# An antibody Fv against the glycine cleavage system transcriptional repressor

The binder covered a stretch of β-strands on the glycine cleavage system transcriptional repressor, along with a neighboring loop and helix. This surface mixed acidic side chains with small hydrophobic patches.

Target: MNQSLIISALGSNRPGLLEGLTRHISQSGCNVSHSRCSLIDGHVLFVARLTGSWDTLARLEASAERLRRELDLDLQLRRIESRPERSHRLPYTVDIVARDRTGTLTELLSFFSEYEVEVAEVVTQSYVSDHTDTPMATIQMTVHIPDAQPLTLVRDHFMELCDRLNLDGLMEPIKH

Starting Fv: VH: QVQLVQSGAELKKPGASVKLSCKASGYTFTDYYMSWVKQATGQGLEWIGEIFAVFDKIYYNEKFKGRATLTADKSTSTAYMELRSLRSEDSAVYFCARGRFKNPFDIWGTGTTVTVSS VL: DIQMTQSPSSLSASVGDRVTITCKASDHINIHLAWYQQKPGQAPRLLISGASSRQTGVPSRFSGSGTGKDYTLTISSLQPEDFATYYCQQLYSRPLTFGGGTKVEIK

Predicted starting complex, target first:
């Protein structure tokens, strides 16, 4: 029986931190099937789906408190069911440039929730416009739209939302 | 005053490369996409690709992918397009143009003529 | 890719005439369309964005309309300075394709 575990780790970045964490994961016999790693203001965030037998995942879980201490990490582990890739959804990218203001991401996510769109990844980056001293942001998403949804209508409504919110946005299918 | 100043005309031989520049002034370079557009003599306009310089987000027309490379230098507010393995059909005027906020290309450069001949 | 079919490819008209240029998309673009004017030896100039929104400084004789896949640029009373080539462009999906152009010649 194939089992999955989500691991999340947050800590101050230093030489060997990620190497030490990933070495322990592999020595426990767990496989990293998906991962994301970010460095934000000197802090490392590492999130991964780990797969293995119930026993190999249990060994990792049993060592979690030691890892927290030895690596000085905020570490969480959560058992989940393994998911095969769903064939009933279509992947799209969303690219947005706008003035940075509170609530923009929430309005976008609320729109996607209305259409039962799965948001798989969100990357937000902020900067200050040199010319105007205006806070600006980019938002990049990967979303999965159910096949049952009227895709043209969802895209049109997305672009209408962008017009109402004064966002410069595109929503495009991911092609292979 | 908002303007896009493009580099001068280029004369190249087949198989060479060319790197064109487009210097922006009068607006915040990092707030806009910069697109590149080809116009061969007596022909229409063809979109090559665009770049958002802050995060190096780049999108290419598949027709030019593999031969065109878009780059930008934020410190000089300058966008670049390099075109490799030049052929005679690459002889054209190449424009840069900015776009953003559902206003398509509202400011264009004056164009750079590239001539490819043996 | 979304192809833009522009017609006619050229036309001749007299000063004062009403001129209509059409642009048809191969797929739905829902008003995400721009119109440009280009005079010989010059860069294109944006006239219309969002299918119907006139840019600042563009004379009111220029108007755009359309929805879905079918769009129209109208010059209500042609002036001598309107002798140019006109292009549509869709902005719904990358690549951001242009129509083939319409050359407007004064009789």
């Amino acid at each position: 029986m194939n089992q999955s575990l989500i691991i999340s780790a947050l800590g101050s970045n230093r030489p060997g931190l990620l190497e030490g964490l990933t070495r322990h994961i592999s020595q426990s016999g767990c496989n990293v099937s998906h991962s994301r790693c970010s460095l934000i203001d000197g802090h490392v965030l590492f999130v991964a789906r780990l797969t293995g037998s119930w026993d190999t995942l249990a060994r990792l879980e049993a060592s979690a408190e030691r890892l927290r201490r030895e690596l000085d990490l905020d570490l969480q582990l959560r058992r989940i069911e393994s998911r095969p890739e769903r064939s009933h959804r279509l992947p799209y990218t969303v690219d947005i440039v706008a003035r940075d203001r509170t609530g923009t991401l929430t309005e976008l996510l609320s729109f996607f929730s209305e259409y039962e769109v799965e948001v798989a990844e969100v990357v937000t980056q902020s900067y200050v416009s040199d010319h105007t001293d205006t806070p600006m942001a980019t938002i990049q998403m990967t979303v999965h739209i159910p096949d049952a949804q009227p895709l043209t209508l969802v895209r049109d409504h997305f672009m209408e939302l962008c017009d109402r919110l004064n966002l410069d946005g595109l929503m495009e299918p991911i092609k292979h | 005053q908002v303007q896009l100043v493009q580099s001068g005309a280029e004369l190249k031989k087949p198989g060479a490369s060319v790197k064109l520049s487009c210097k922006a002034s009068g607006y915040t370079f990092t707030d806009y996409y910069m697109s590149w557009v080809k116009q061969a003599t007596g022909q229409g306009l063809e979109w090559i690709g665009e770049i958002f310089a802050v995060f190096d987000k780049i999108y290419y027309n598949e027709k030019f992918k593999g031969r065109a490379t878009l780059t930008a230098d934020k410190s000089t507010s300058t966008a670049y397009m390099e075109l490799r393995s030049l052929r005679s059909e690459d002889s054209a005027v190449y424009f840069c143009a900015r776009g953003r906020f559902k206003n398509p290309f509202d400011i264009w450069g004056t164009g750079t003529t590239v001539t490819v001949s043996s | 890719d979304i192809q833009m079919t522009q017609s006619p490819s050229s036309l001749s008209a007299s000063v004062g005439d009403r001129v209509t240029i059409t642009c048809k998309a191969s797929d739905h673009i829902n008003i995400h369309l721009a119109w440009y004017q280009q005079k010989p030896g010059q860069a294109p100039r944006l006239l219309i964005s969002g299918a119907s929104s006139r840019q600042t400084g563009v004379p009111s004789r220029f108007s755009g309309s359309g929805t879905g896949k079918d769009y129209t640029l109208t010059i209500s009373s042609l002036q001598p300075e309107d002798f140019a080539t006109y292009y549509c462009q869709q902005l719904y999906s990358r690549p951001l394709t242009f129509g083939g152009g319409t050359k407007v010649e004064i009789k």

All structures were computed, and each effect reflects a model's assessment of the interface rather than a measurement. Residues are numbered sequentially along each chain.

## CDR-H2 and the strands

The first mutant changed heavy-chain Y to W at position 59, and the model expected improved binding. The tyrosine had hydrogen-bonded to target D95, which the tryptophan only grazed, while heavy-chain K102 gained a hydrogen bond to the backbone of target L167. The local contacts did not explain the gain. This mutant became the baseline.

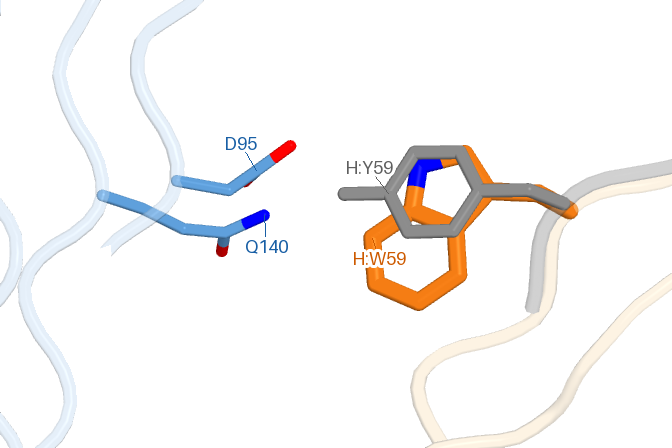
Heavy-chain Y to W at position 59 near target D95 and Q140, with the old side chain gray, the new one orange and target residues blue. Dashes in these pictures mark polar contacts in a single prediction; the description keeps to bonds found in a majority of the models.

## CDR-L3 and CDR-H3

The mutant with heavy-chain V to T at position 54, plus light-chain Y to T at 92 and R to H at 94, was predicted to perform far worse than the baseline. It could not be placed reliably on the target. Light-chain Y92 had rested against target R155 and M159 and hydrogen-bonded to D156, a span threonine probably could not cover. The other two residues had made smaller contacts, with target Y127 and L170 respectively, but their part could not be excluded.

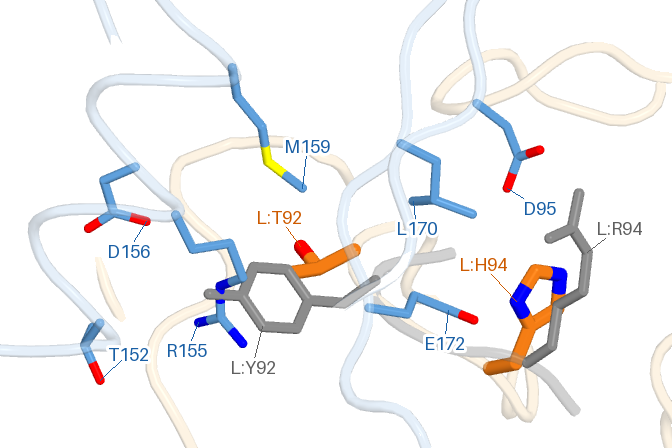
Light-chain Y to T at 92 and R to H at 94, near target R155, M159 and L170.

Heavy-chain R to Y at position 100, with light-chain Y to S at 92 and S to N at 93, likely made a far poorer binder. No dependable pose emerged. The mutant lacked both the ring against the target helix and a positive charge beside target D168, and either loss might have mattered.

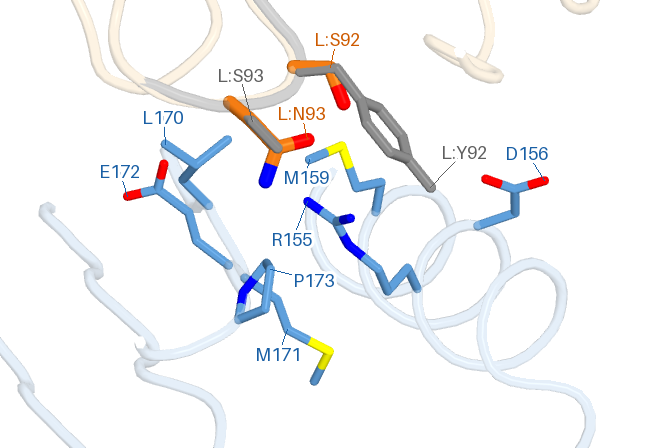
Light-chain Y to S at 92 and S to N at 93, overlaid on the earlier pose near target R155, D156 and E172.

Heavy-chain R to K at position 100 and light-chain S to D at 93 were predicted to give a better binder. The lysine lay against target D168, as the arginine had. Where the serine had only brushed target R155, the aspartate formed a salt bridge, a plausible but unisolated source of the gain. Heavy-chain K57 and W59 also engaged target E172. Both changes entered the baseline.

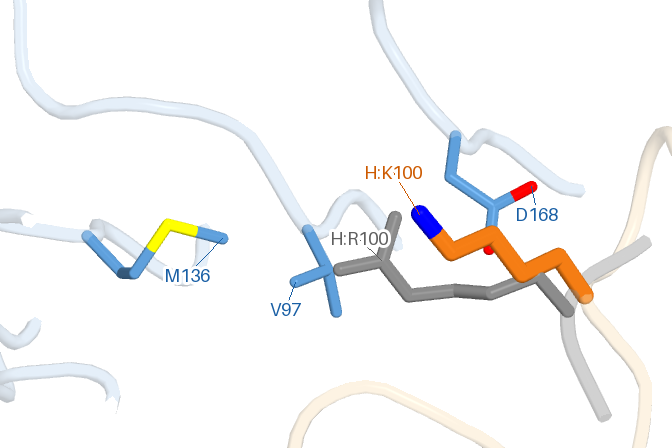
Heavy-chain R to K at 100, near target V97, M136 and D168.

Given heavy-chain F to D at position 101, the model expected sharply diminished binding and found no trustworthy pose. The ring had covered target D95, D168, G169 and L170. Aspartate probably sacrificed that packing while bringing a negative charge between two acidic residues.

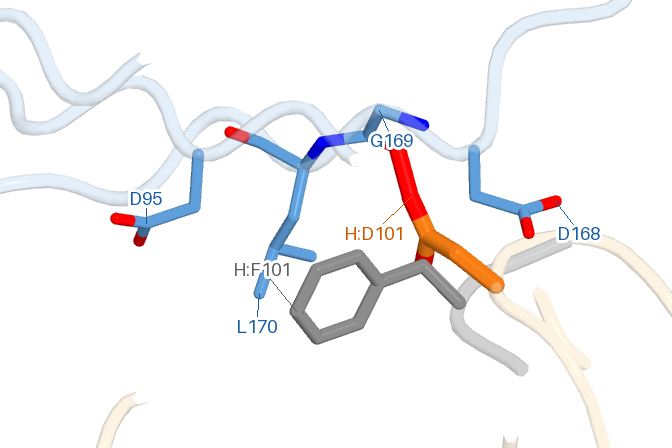
Heavy-chain F to D at 101, near target D95, D168 and L170.

The mutant with heavy-chain I to T at position 58, K to R at 100 and K to R at 102 performed far worse than the baseline in prediction. Heavy-chain I58 had made no steady contact, while K100 and the backbone of K102 had met target D168. With no reliable new pose, contacts could not explain the drop.

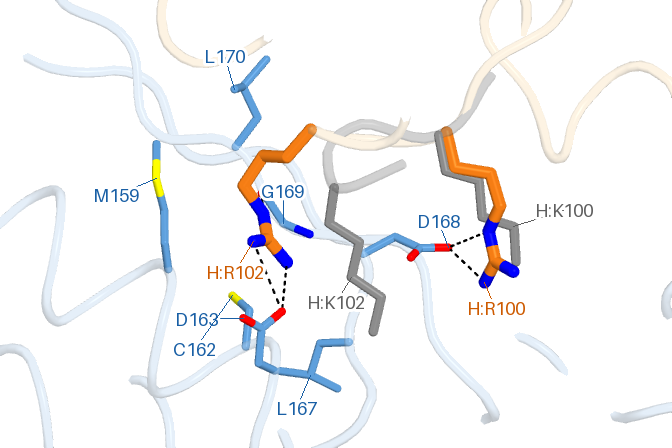
Heavy-chain K to R at 100 and 102, near target D163 and D168.

Heavy-chain K to R at positions 100 and 102, with light-chain Y to F at 92, likely gave a much poorer binder, again without a settled pose. Phenylalanine lacked the hydroxyl for bonding to target D156. However, this mutant shared its arginine pair with the previous one, so two bulky guanidinium groups in that loop were also suspect.

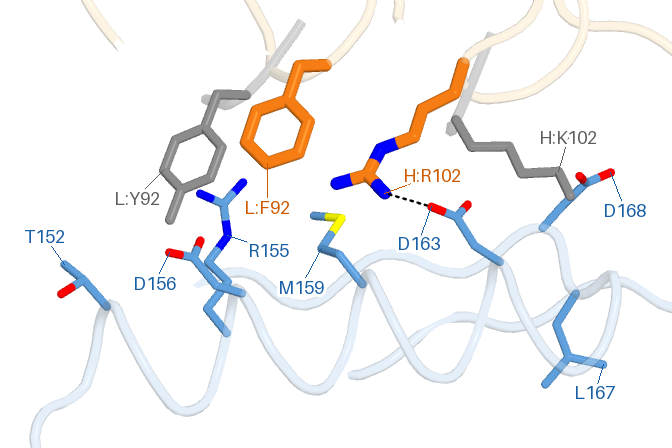
Heavy-chain K to R at 102 and light-chain Y to F at 92, near target D156, M159 and D163.

## CDR-H1 and the strand beside the loop

Heavy-chain D to M at position 31 was predicted to leave a far poorer binder. Hydrogen bonds to target Y127 and S129 gave way to packing against V97, Y127 and T138, and heavy-chain T28 lost contacts with target S129 and H131. Nonpolar contact apparently could not replace a carboxylate suited to those hydroxyl-bearing residues.

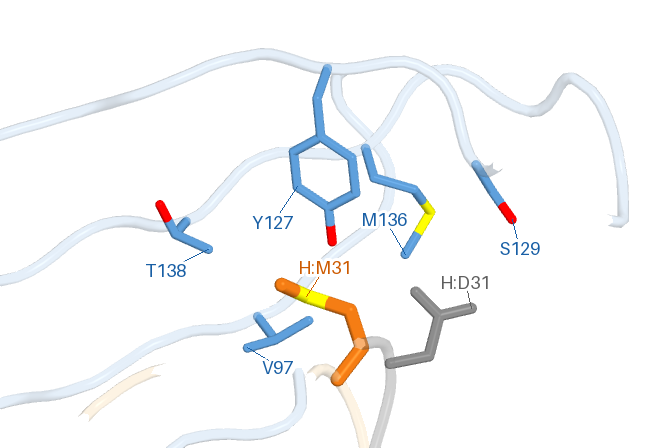
Heavy-chain D to M at 31, near target V97, Y127 and S129.

## The helix and the adjoining strands

Given heavy-chain K to R at position 102, with light-chain H to Q at 32 and L to I at 91, the model expected improved binding. The arginine kept the backbone hydrogen bond to target D168, packed against M159 and D168, and formed a salt bridge with D163. Light-chain Q32 touched target M159 less than the histidine had, and neither residue at 91 made steady contact. The arginine, now paired with heavy-chain K100, seemed the likeliest contributor but was not tested alone. All three changes were carried forward.

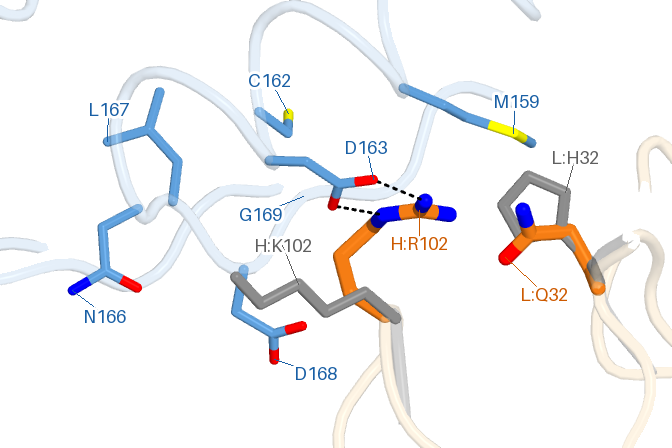
Heavy-chain K to R at 102 and light-chain H to Q at 32, near target M159, D163 and D168.

The mutant with heavy-chain D to L at position 31 and light-chain R to S at 94 was computed to perform far worse than the baseline. Leucine lay against target Y127 and M136 but gave up the hydrogen bonds to Y127 and S129. Light-chain R94 had only skimmed target L170, so position 31 seemed the likelier cause, echoing the methionine result.

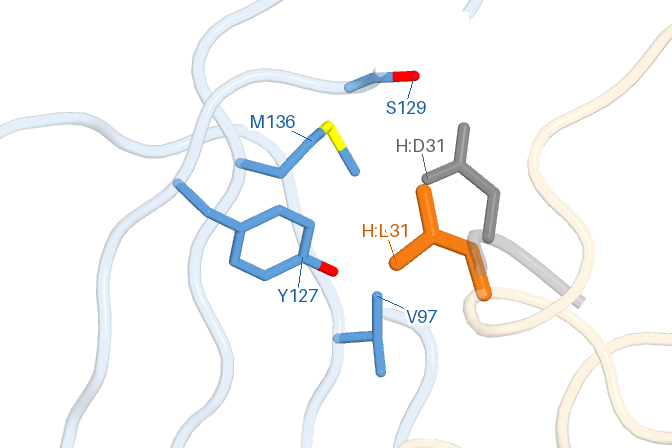
Heavy-chain D to L at 31, near target Y127, S129 and M136.

Heavy-chain W to Y at position 59 and R to K at 102, with light-chain D to S at 93, likely made a poorer binder. The tyrosine hydrogen-bonded to target D95 instead of E172, and the serine lost the salt bridge with R155. The lysine still paired with target D163 but no longer packed against M159, suggesting that any advantage of arginine went beyond charge. The three reversions could not be weighed separately.

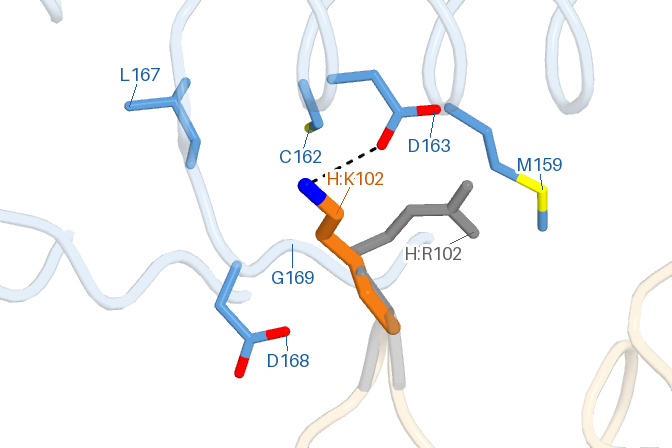
Heavy-chain R to K at 102, near target M159, D163 and D168.

## CDR-L1 and CDR-H1

Light-chain N to T at position 30 was predicted to leave binding about unchanged. Threonine added a hydrogen bond to target D156, but light-chain H28 lost its contacts with target T152 and D156, perhaps cancelling the benefit. The baseline kept asparagine.

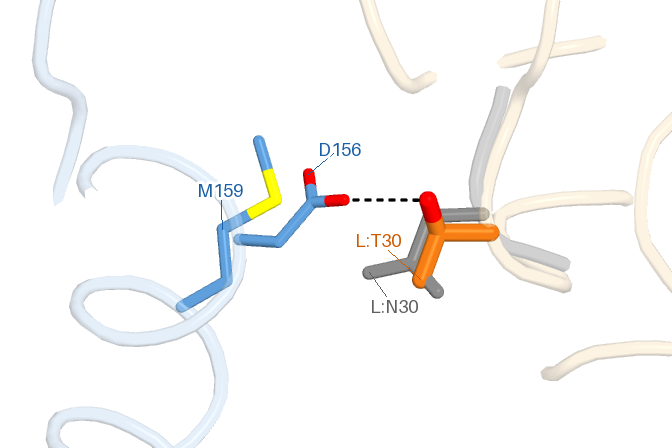
Light-chain N to T at 30, near target D156 and M159.

Given heavy-chain T to V at position 30, the model expected essentially unaltered binding. Valine settled against target Y127, which threonine had scarcely reached, but the added packing apparently counted for little. The change was not kept.

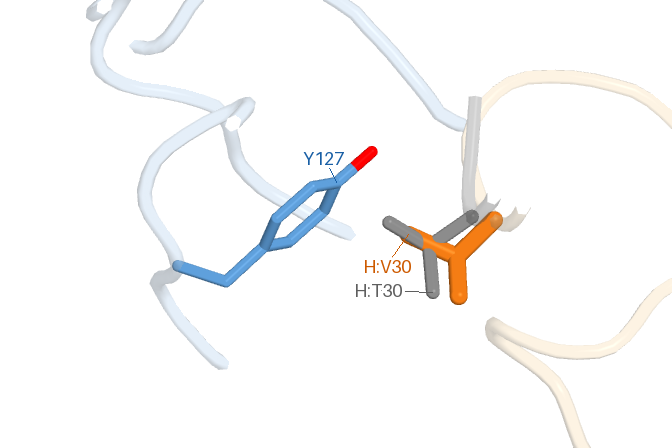
Heavy-chain T to V at 30, beside target Y127.

The mutant with heavy-chain G to V at position 26 and T to R at 28, plus light-chain R to T at 94, was predicted to perform far worse than the baseline. Valine preserved the backbone hydrogen bond to target H131, and light-chain position 94 lost only a marginal contact. Heavy-chain T28 had hydrogen-bonded to target S129 and the backbone of D130 and H131, whereas arginine merely leaned on Y127. Losing that short-range network was a plausible cause, though not an isolated one.

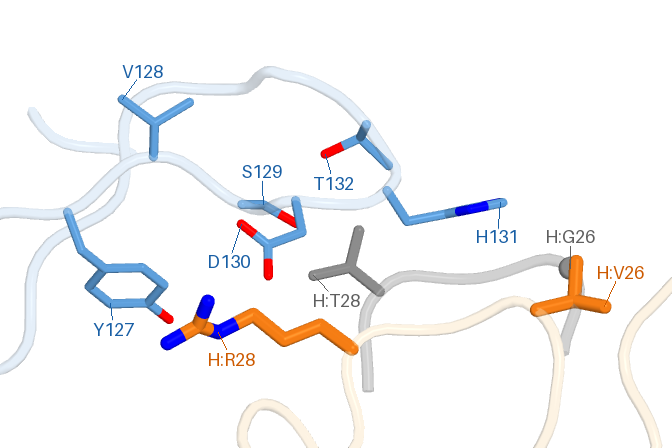
Heavy-chain G to V at 26 and T to R at 28, near target Y127, S129 and H131.

## The whole interface

The best design carried heavy-chain W59, K100 and R102 with light-chain Q32, I91 and D93. It was predicted to bind far better than the starting Fv, with a confidently modelled interface.

Final Fv: VH: QVQLVQSGAELKKPGASVKLSCKASGYTFTDYYMSWVKQATGQGLEWIGEIFAVFDKIWYNEKFKGRATLTADKSTSTAYMELRSLRSEDSAVYFCARGKFRNPFDIWGTGTTVTVSS VL: DIQMTQSPSSLSASVGDRVTITCKASDHINIQLAWYQQKPGQAPRLLISGASSRQTGVPSRFSGSGTGKDYTLTISSLQPEDFATYYCQQIYDRPLTFGGGTKVEIK

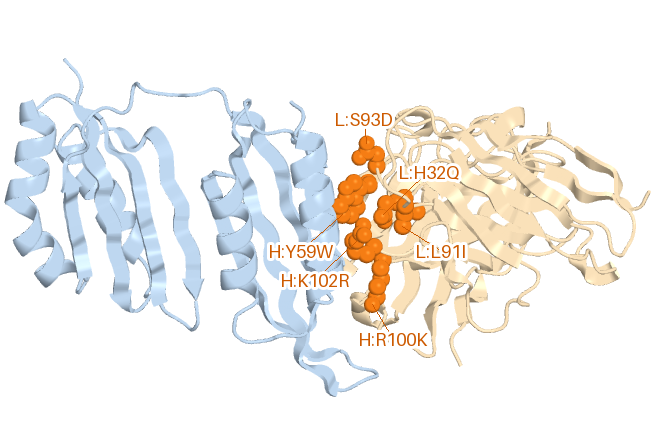
The final complex, with the target pale blue, the binder pale orange and side chains that differ from the start as orange spheres.

The predictions favored short hydrogen-bonding side chains near target S129, supplied by heavy-chain D31 and probably T28. Across the strands they favored aromatic cover, most clearly heavy-chain F101, alongside F55 and W59. At the helix, the favored combinations joined complementary charge with packing: heavy-chain R102 at target D163 and M159, light-chain D93 at target R155, and light-chain Y92 at target D156 and M159.

The predictions argued against a hydrophobic residue at heavy-chain 31 and an acid at heavy-chain 101. Less certainly, because the changes came in groups, they disfavored replacing light-chain Y92, a long side chain at heavy-chain 28, and arginines at both heavy-chain 100 and 102.